Engineering a nanobody against a bacterial ferredoxin-type protein

The target was a bacterial 4Fe-4S ferredoxin-type domain-containing protein: MGKIKINKEKCKGCGLCVIYCPNKLVRISEELNKKGLYTVKFEDNGKKCTGCSMCALMCPDFAIEVYR

The starting binder was a nanobody (VHH): QVQLQESGGGLVQAGSSLRLACAATGSGFRFLRMGWYRQAPGKQRGMVAIIIEAGIPVYADSVKGRFTISRDNAKNTVYLQMNSLKPEDTATYYCHAIATYEDDPYYYLYNYWGQGTQVTVSS

This is the structural model for those sequences.
């Protein structure tokens, strides 16, 4: 079982993690960070995250930590 | 132990080209992502280009069409071809790598930075 933690203040909402999550567990959120930028949200209601790290690898802003 | 060795920086005129290289060493490490970040005086360090093992690149909007990132997985070396250089590209360029140990059952991701190489573009 895996999960991720997203640092909303580092996130710029680029959407690469949304695109490259193989189980589609990340989406663009309506929530704004302190800089007024849209962020992303992890939603894993089915516990489908494998901890594969693709979201973290694609994040240019180092906003994602992966836990296995 | 991982080391990143950068080369290729310098002083050039606007419109010129430079090619940066960064060689990663570390027995038993797999370099999942390599790339370049840059920092100009008074600005925060920002992504220029990154490339994963599969060869999929990502570029900052400001360099699309002018810069090309590539990697040689056999040599663990990433290259940045910088064409049509502008004074706005002046910065310290830092190699960055995300690596894991090949046999690590937990697949921890380790971040490594180079020491930086200066690129100066005069008008």
């Amino acid at each position: 079982m895996g999960k991720i933690k997203i640092n909303k203040e580092k996130c710029k909402g680029c959407g690469l993690c949304v695109i490259y999550c193989p189980n589609k567990l990340v989406r663009i959120s309506e929530e704004l960070n302190k800089k007024g930028l849209y962020t992303v949200k992890f939603e894993d209601n089915g516990k489908k995250c494998t901890g594969c790290s693709m979201c973290a690898l694609m994040c240019p802003d180092f906003a994602i930590e992966v836990y296995r | 132990q991982v080391q990143l060795q950068e080369s290729g920086g310098g002083l050039v005129q606007a419109g010129s080209s430079l090619r940066l290289a960064c060689a990663a060493t570390g027995s038993g490490f797999r370099f999942l992502r390599m790339g370049w970040y840059r920092q100009a005086p008074g600005k925060q360090r920002g992504m220029v280009a990154i490339i994963i093992e599969a060869g999929i690149p990502v570029y900052a909007d400001s360099v699309k069409g002018r810069f090309t990132i590539s990697r040689d997985n056999a040599k663990n070396t990433v290259y940045l071809q910088m064409n049509s250089l502008k004074p706005e590209d002046t910065a310290t360029y830092y190699c960055h790598a995300i690596a894991t140990y090949e046999d690590d059952p937990y697949y921890y991701l380790y971040n490594y930075w180079g020491q930086g190489t200066q690129v100066t573009v005069s008008s």

The site comprised target Leu16, Tyr20, Met54, Ala56, Leu57 and Met58 in helices, and Cys52, Ser53, Cys59, Pro60, Phe62 and Arg68 in loops. Numbering is sequential along each chain and follows no antibody scheme. All structures and outcomes here were predicted rather than measured, and real binding may differ. Each design was made from the best one so far, the current lead, which at first was the starting nanobody.

Arg33→His + Asn111→Arg was a predicted loss for binding. Binder Arg33, in CDR1, had hydrogen-bonded to the backbone of target Leu57 and Cys59 while resting against Leu57, and Asn111, in CDR3, had grazed target Phe62. The variant could not be placed reliably, but histidine may have been too short to reach those backbone groups.

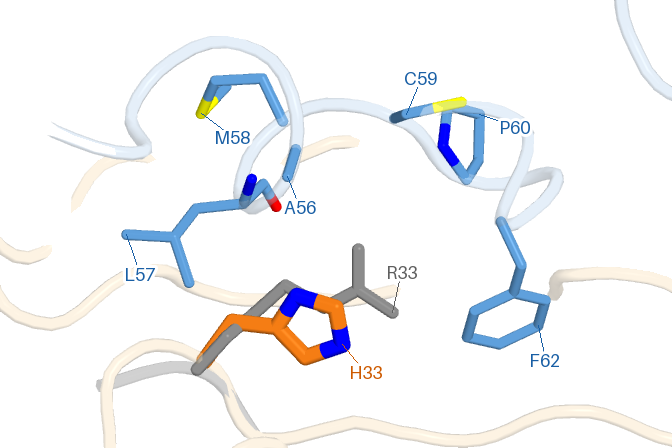
Arg33→His overlaid on the earlier pose near target Leu57 and Cys59, with the old side chain gray, the new one orange and target residues blue. In every panel, a dashed line is a polar contact in that particular model; the discussion ignores those that don't recur across predictions.

Carrying Ile52→Leu + Val58→Leu, the binder was impaired in predicted binding relative to the current lead. The original CDR2 residues had lain against target Met58 and Leu16, respectively. No dependable pose emerged although both replacements were hydrophobic, which suggested that side-chain shape mattered here.

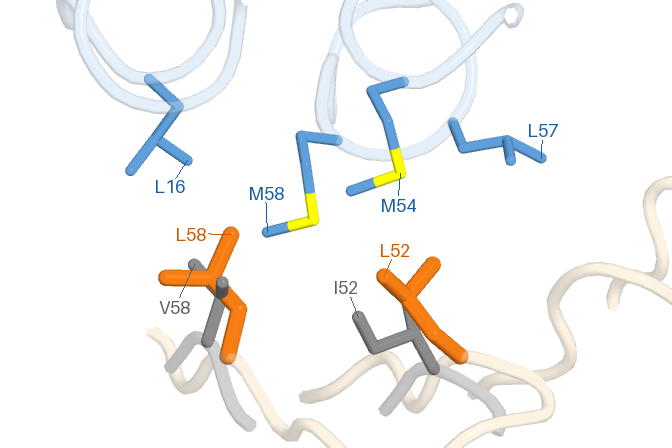
Ile52→Leu + Val58→Leu beside target Leu16 and Met58.

Against the current lead, Val58→Ile + Tyr107→Arg was expected to lose on binding. Binder Val58 had met target Leu16, and Tyr107, in CDR3, had leaned on target Arg68. The new contacts were uncertain; isoleucine may have crowded Leu16, or the two arginines may have repelled each other.

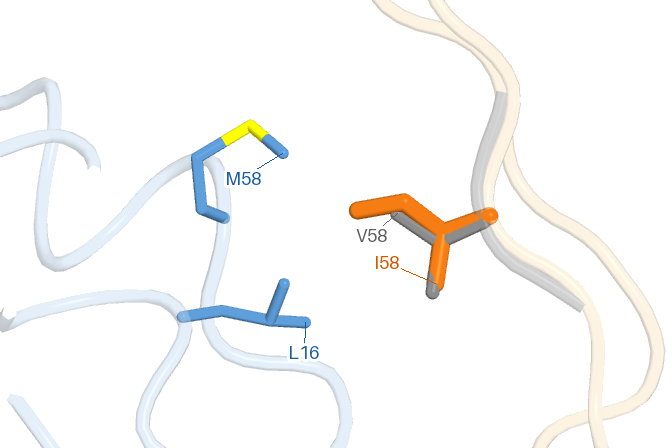
Val58→Ile overlaid on the earlier pose near target Leu16 and Met58.

Arg33→Tyr + Pro105→Leu was a computed loss for binding. Binder Pro105, in CDR3, had only brushed target Arg68, whereas Arg33 had bonded to the target backbone. With no trustworthy pose to inspect, the likelier cause was that tyrosine could not replace arginine's several hydrogen-bond donors.

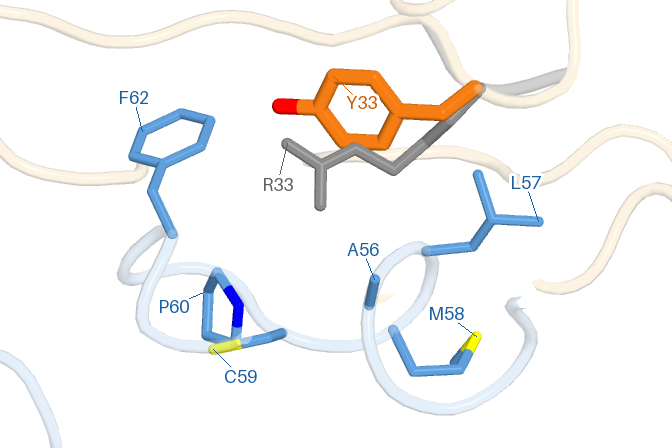
Arg33→Tyr overlaid on the earlier pose near target Leu57 and Cys59.

With Ile50→Arg + Pro105→Phe, the binder was predicted to bind less well than the current lead. Binder Ile50, in CDR2, had lightly touched target Leu57 and Met58, as Pro105 had target Arg68. The variant found no convincing placement, perhaps because a long, charged side chain suited that nonpolar patch poorly.

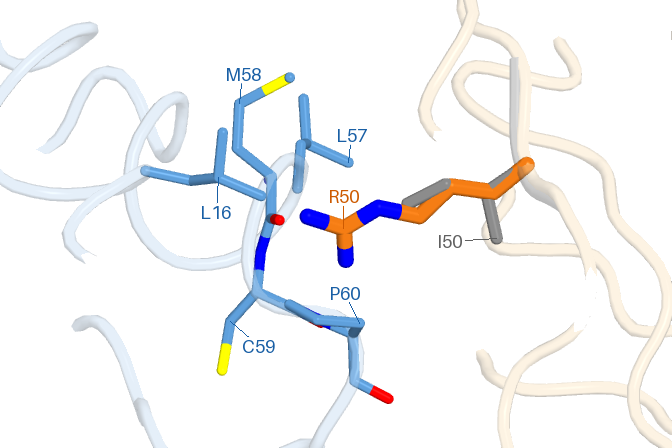
Ile50→Arg overlaid on the earlier pose near target Leu57 and Met58.

Leu32→Thr + Arg33→Lys lost to the current lead on modelled binding. Both original CDR1 residues had pressed against target Leu57, and their replacements could not be located with confidence. Threonine offered less nonpolar surface, while lysine kept the charge without arginine's branched hydrogen-bonding group; either could have been responsible.

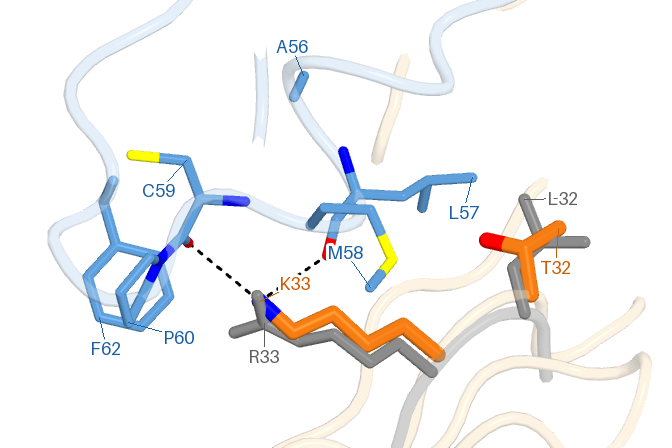
Leu32→Thr + Arg33→Lys beside target Leu57 and Cys59.

Val58→Ala + Asp103→Tyr was an expected loss for binding. Binder Asp103, in CDR3, had made no lasting target contact, while Val58 had covered target Leu16. The new pose was unresolved, but alanine may have been too small to do the same.

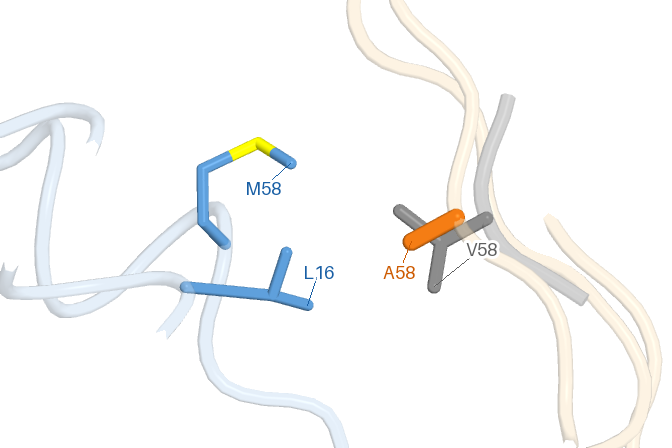
Val58→Ala beside target Leu16 and Met58.

Carrying Tyr107→Gln + Asn111→His, the binder was greatly improved in predicted binding and became the current lead. Gln107 kept the contact with target Arg68, and His111 settled against target Phe62, which asparagine had scarcely reached. An imidazole ring plausibly made a better partner for that aromatic side chain, although the contributions of the two changes were not separated.

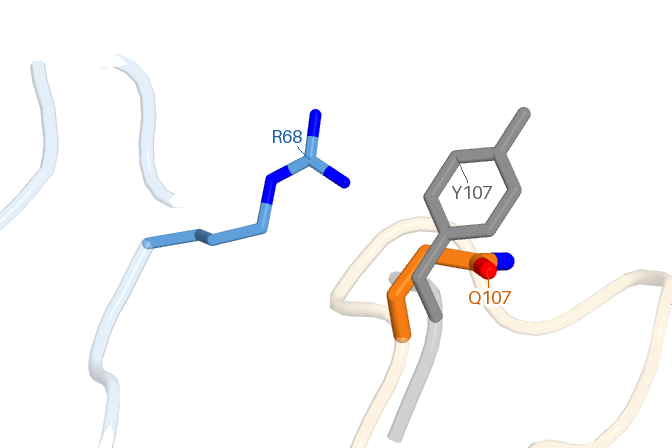
Tyr107→Gln beside target Arg68.

Against this new lead, Arg33→Pro + Leu109→Gly lost heavily on computed binding. Proline could not supply Arg33's hydrogen bonds, and glycine removed the CDR3 side chain that had rested on target Ser53. Both could also have disturbed their loops, and no reliable pose remained.

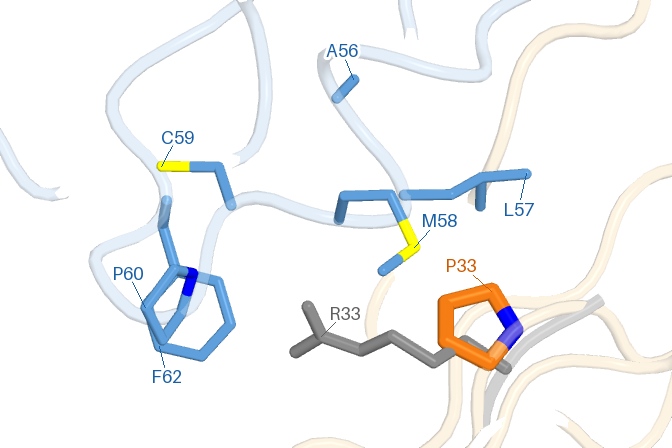
Arg33→Pro overlaid on the earlier pose near target Leu57 and Cys59.

Arg33→Asn + Ile50→Asn was a large predicted loss for binding. Short polar side chains replaced both the arginine that had reached the target backbone and the isoleucine bordering target Leu57 and Met58. The binder's placement became uncertain, possibly through loss of both reach and nonpolar surface.

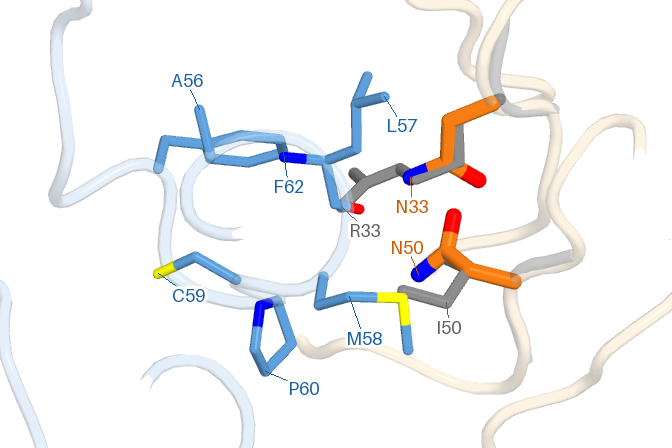
Arg33→Asn + Ile50→Asn overlaid on the earlier pose near target Leu57, Met58 and Cys59.

With Thr100→Ile + His111→Asn, the binder fell far below the current lead in modelled binding. Position 100, in CDR3, made no stable target contact before or after. The restored Asn111 again only skimmed target Phe62, and binder Gln107 lost its contact with target Arg68. This pointed to His111 as a support for the loop, though an indirect effect of Ile100 remained possible.

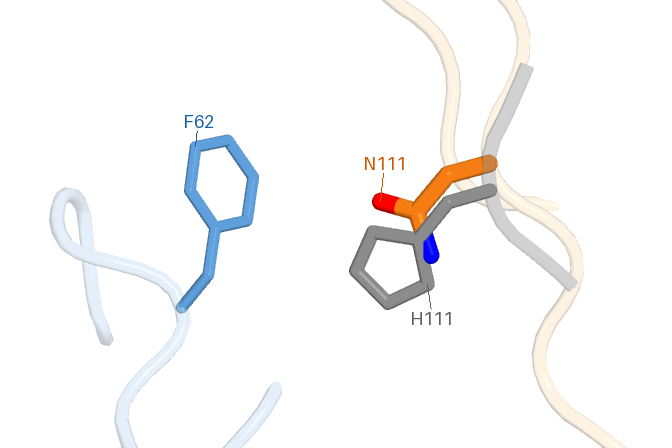
His111→Asn beside target Phe62.

Against the current lead, Ile52→Leu + Ile98→Val was predicted to lose on binding by a wide margin. Binder Ile52 had fitted against target Met58, and Ile98, in CDR3, against target Leu57. As with the earlier Leu52 design, no credible pose emerged, suggesting that this patch tolerated little reshaping or trimming of its partners.

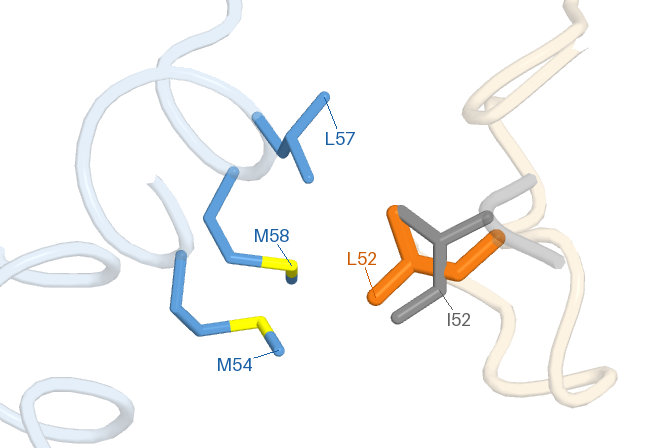
Ile52→Leu beside target Met54, Leu57 and Met58.

Arg33→Val + His111→Tyr was a severe loss for computed binding. Valine had no side-chain donors for the backbone of target Leu57 and Cys59, and tyrosine was bulkier than the histidine that had met target Phe62. Without a dependable pose, the fit of the larger ring could not be judged.

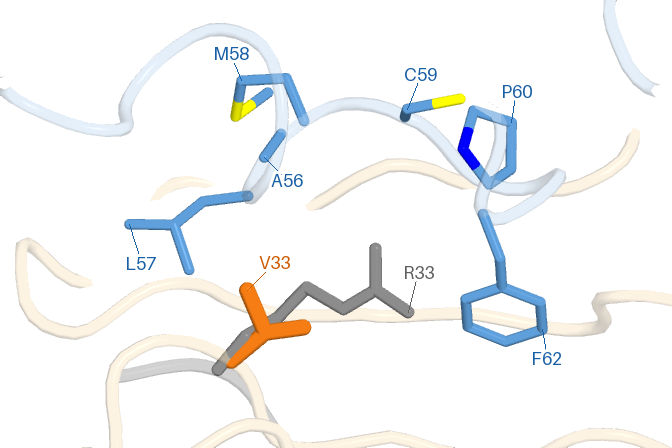
Arg33→Val overlaid on the earlier pose near target Leu57 and Cys59.

Carrying Leu32→Glu + Leu109→Val, the binder was greatly impaired in predicted binding relative to the current lead. Glu32 still lay against target Leu57, but the shorter Val109 no longer held target Ser53. That gap, an unwelcome negative charge at binder position 32, or both could have explained the result.

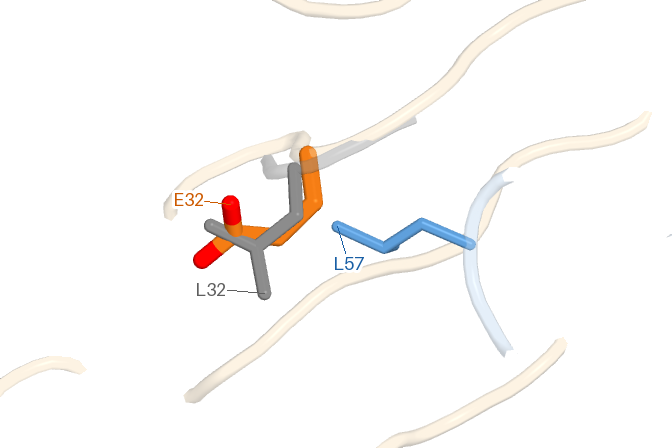
Leu32→Glu beside target Leu57.

Leu32→Arg + Pro105→Thr won on predicted binding and replaced the current lead. Arg32 rested on target Leu57 as leucine had, presumably through its hydrocarbon stem, and Thr105 touched target Arg68 as faintly as proline had. These contacts did not explain the gain.

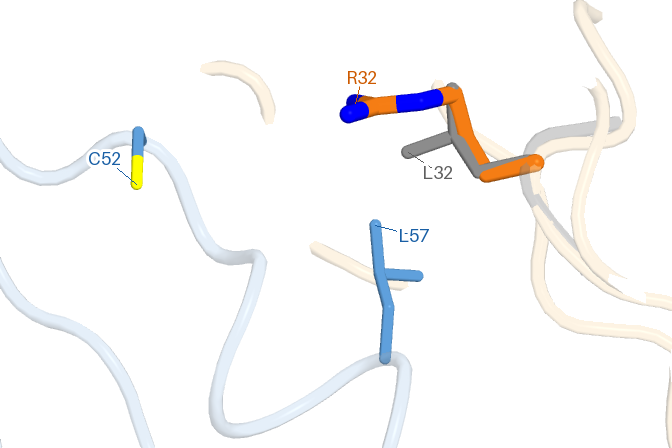
Leu32→Arg beside target Cys52 and Leu57.

Arg32→Pro + Ile56→Thr was a modelled loss for binding against that lead. Pro32 stayed on target Leu57, but Thr56, in CDR2, only grazed target Tyr20, where isoleucine had sat firmly. Binder Tyr106 gained a backbone hydrogen bond to target Ser53 and contact with Leu57, apparently too little to offset poorer cover of Tyr20 or the loss of arginine.

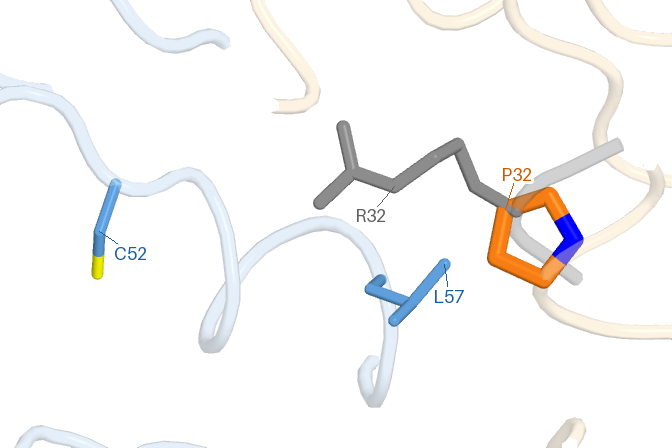
Arg32→Pro beside target Cys52 and Leu57.

With Ile50→Phe + His111→Phe, the binder was expected to bind less well than the current lead. Phe50 lay against target Met58 and Pro60, a fuller contact than isoleucine had made, Phe111 kept target Phe62, and binder Tyr106 reached target Arg68. The added contacts left the loss unexplained.

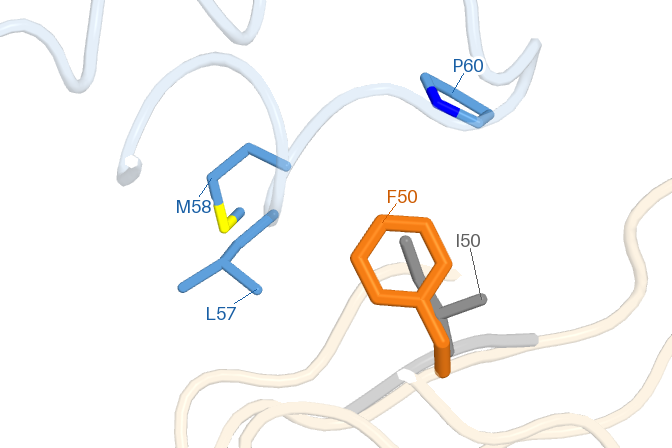
Ile50→Phe beside target Leu57, Met58 and Pro60.

The best design overall carried Leu32→Arg + Pro105→Thr + Tyr107→Gln + Asn111→His. Its predicted binding was far better than that of the starting nanobody, and its interface was modelled with moderate confidence. Its sequence was: QVQLQESGGGLVQAGSSLRLACAATGSGFRFRRMGWYRQAPGKQRGMVAIIIEAGIPVYADSVKGRFTISRDNAKNTVYLQMNSLKPEDTATYYCHAIATYEDDTYQYLYHYWGQGTQVTVSS

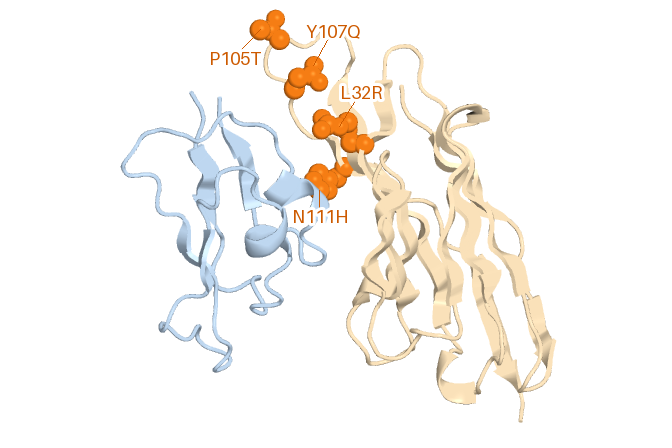
The final complex, with the target pale blue, the binder pale orange and side chains that differ from the start as orange spheres.

For this target, the predictions favored a binder that surrounded target Leu57 with Arg32, Arg33, Ile98 and Leu109, with Arg33 also bonding to the target backbone and Leu109 reaching Ser53. They favored the branched hydrophobic residues Ile52, Ile56 and Val58 against target Met58, Tyr20 and Leu16, respectively. Target Phe62 was best met by the ring of binder His111 alongside His96 and framework Tyr37 and Trp113, and target Arg68 by the neutral, polar Gln107. Binder Tyr37 and Met47 engaged target Pro60, though they, like His96 and Trp113, were never varied.

Because changes came in pairs, the preference at any one position remained an inference. The predictions nevertheless favored avoiding any replacement of binder Arg33, even lysine, as well as reshaped CDR2 side chains, shorter ones at 98 or 109, an acid at 32, and a positive charge facing target Arg68.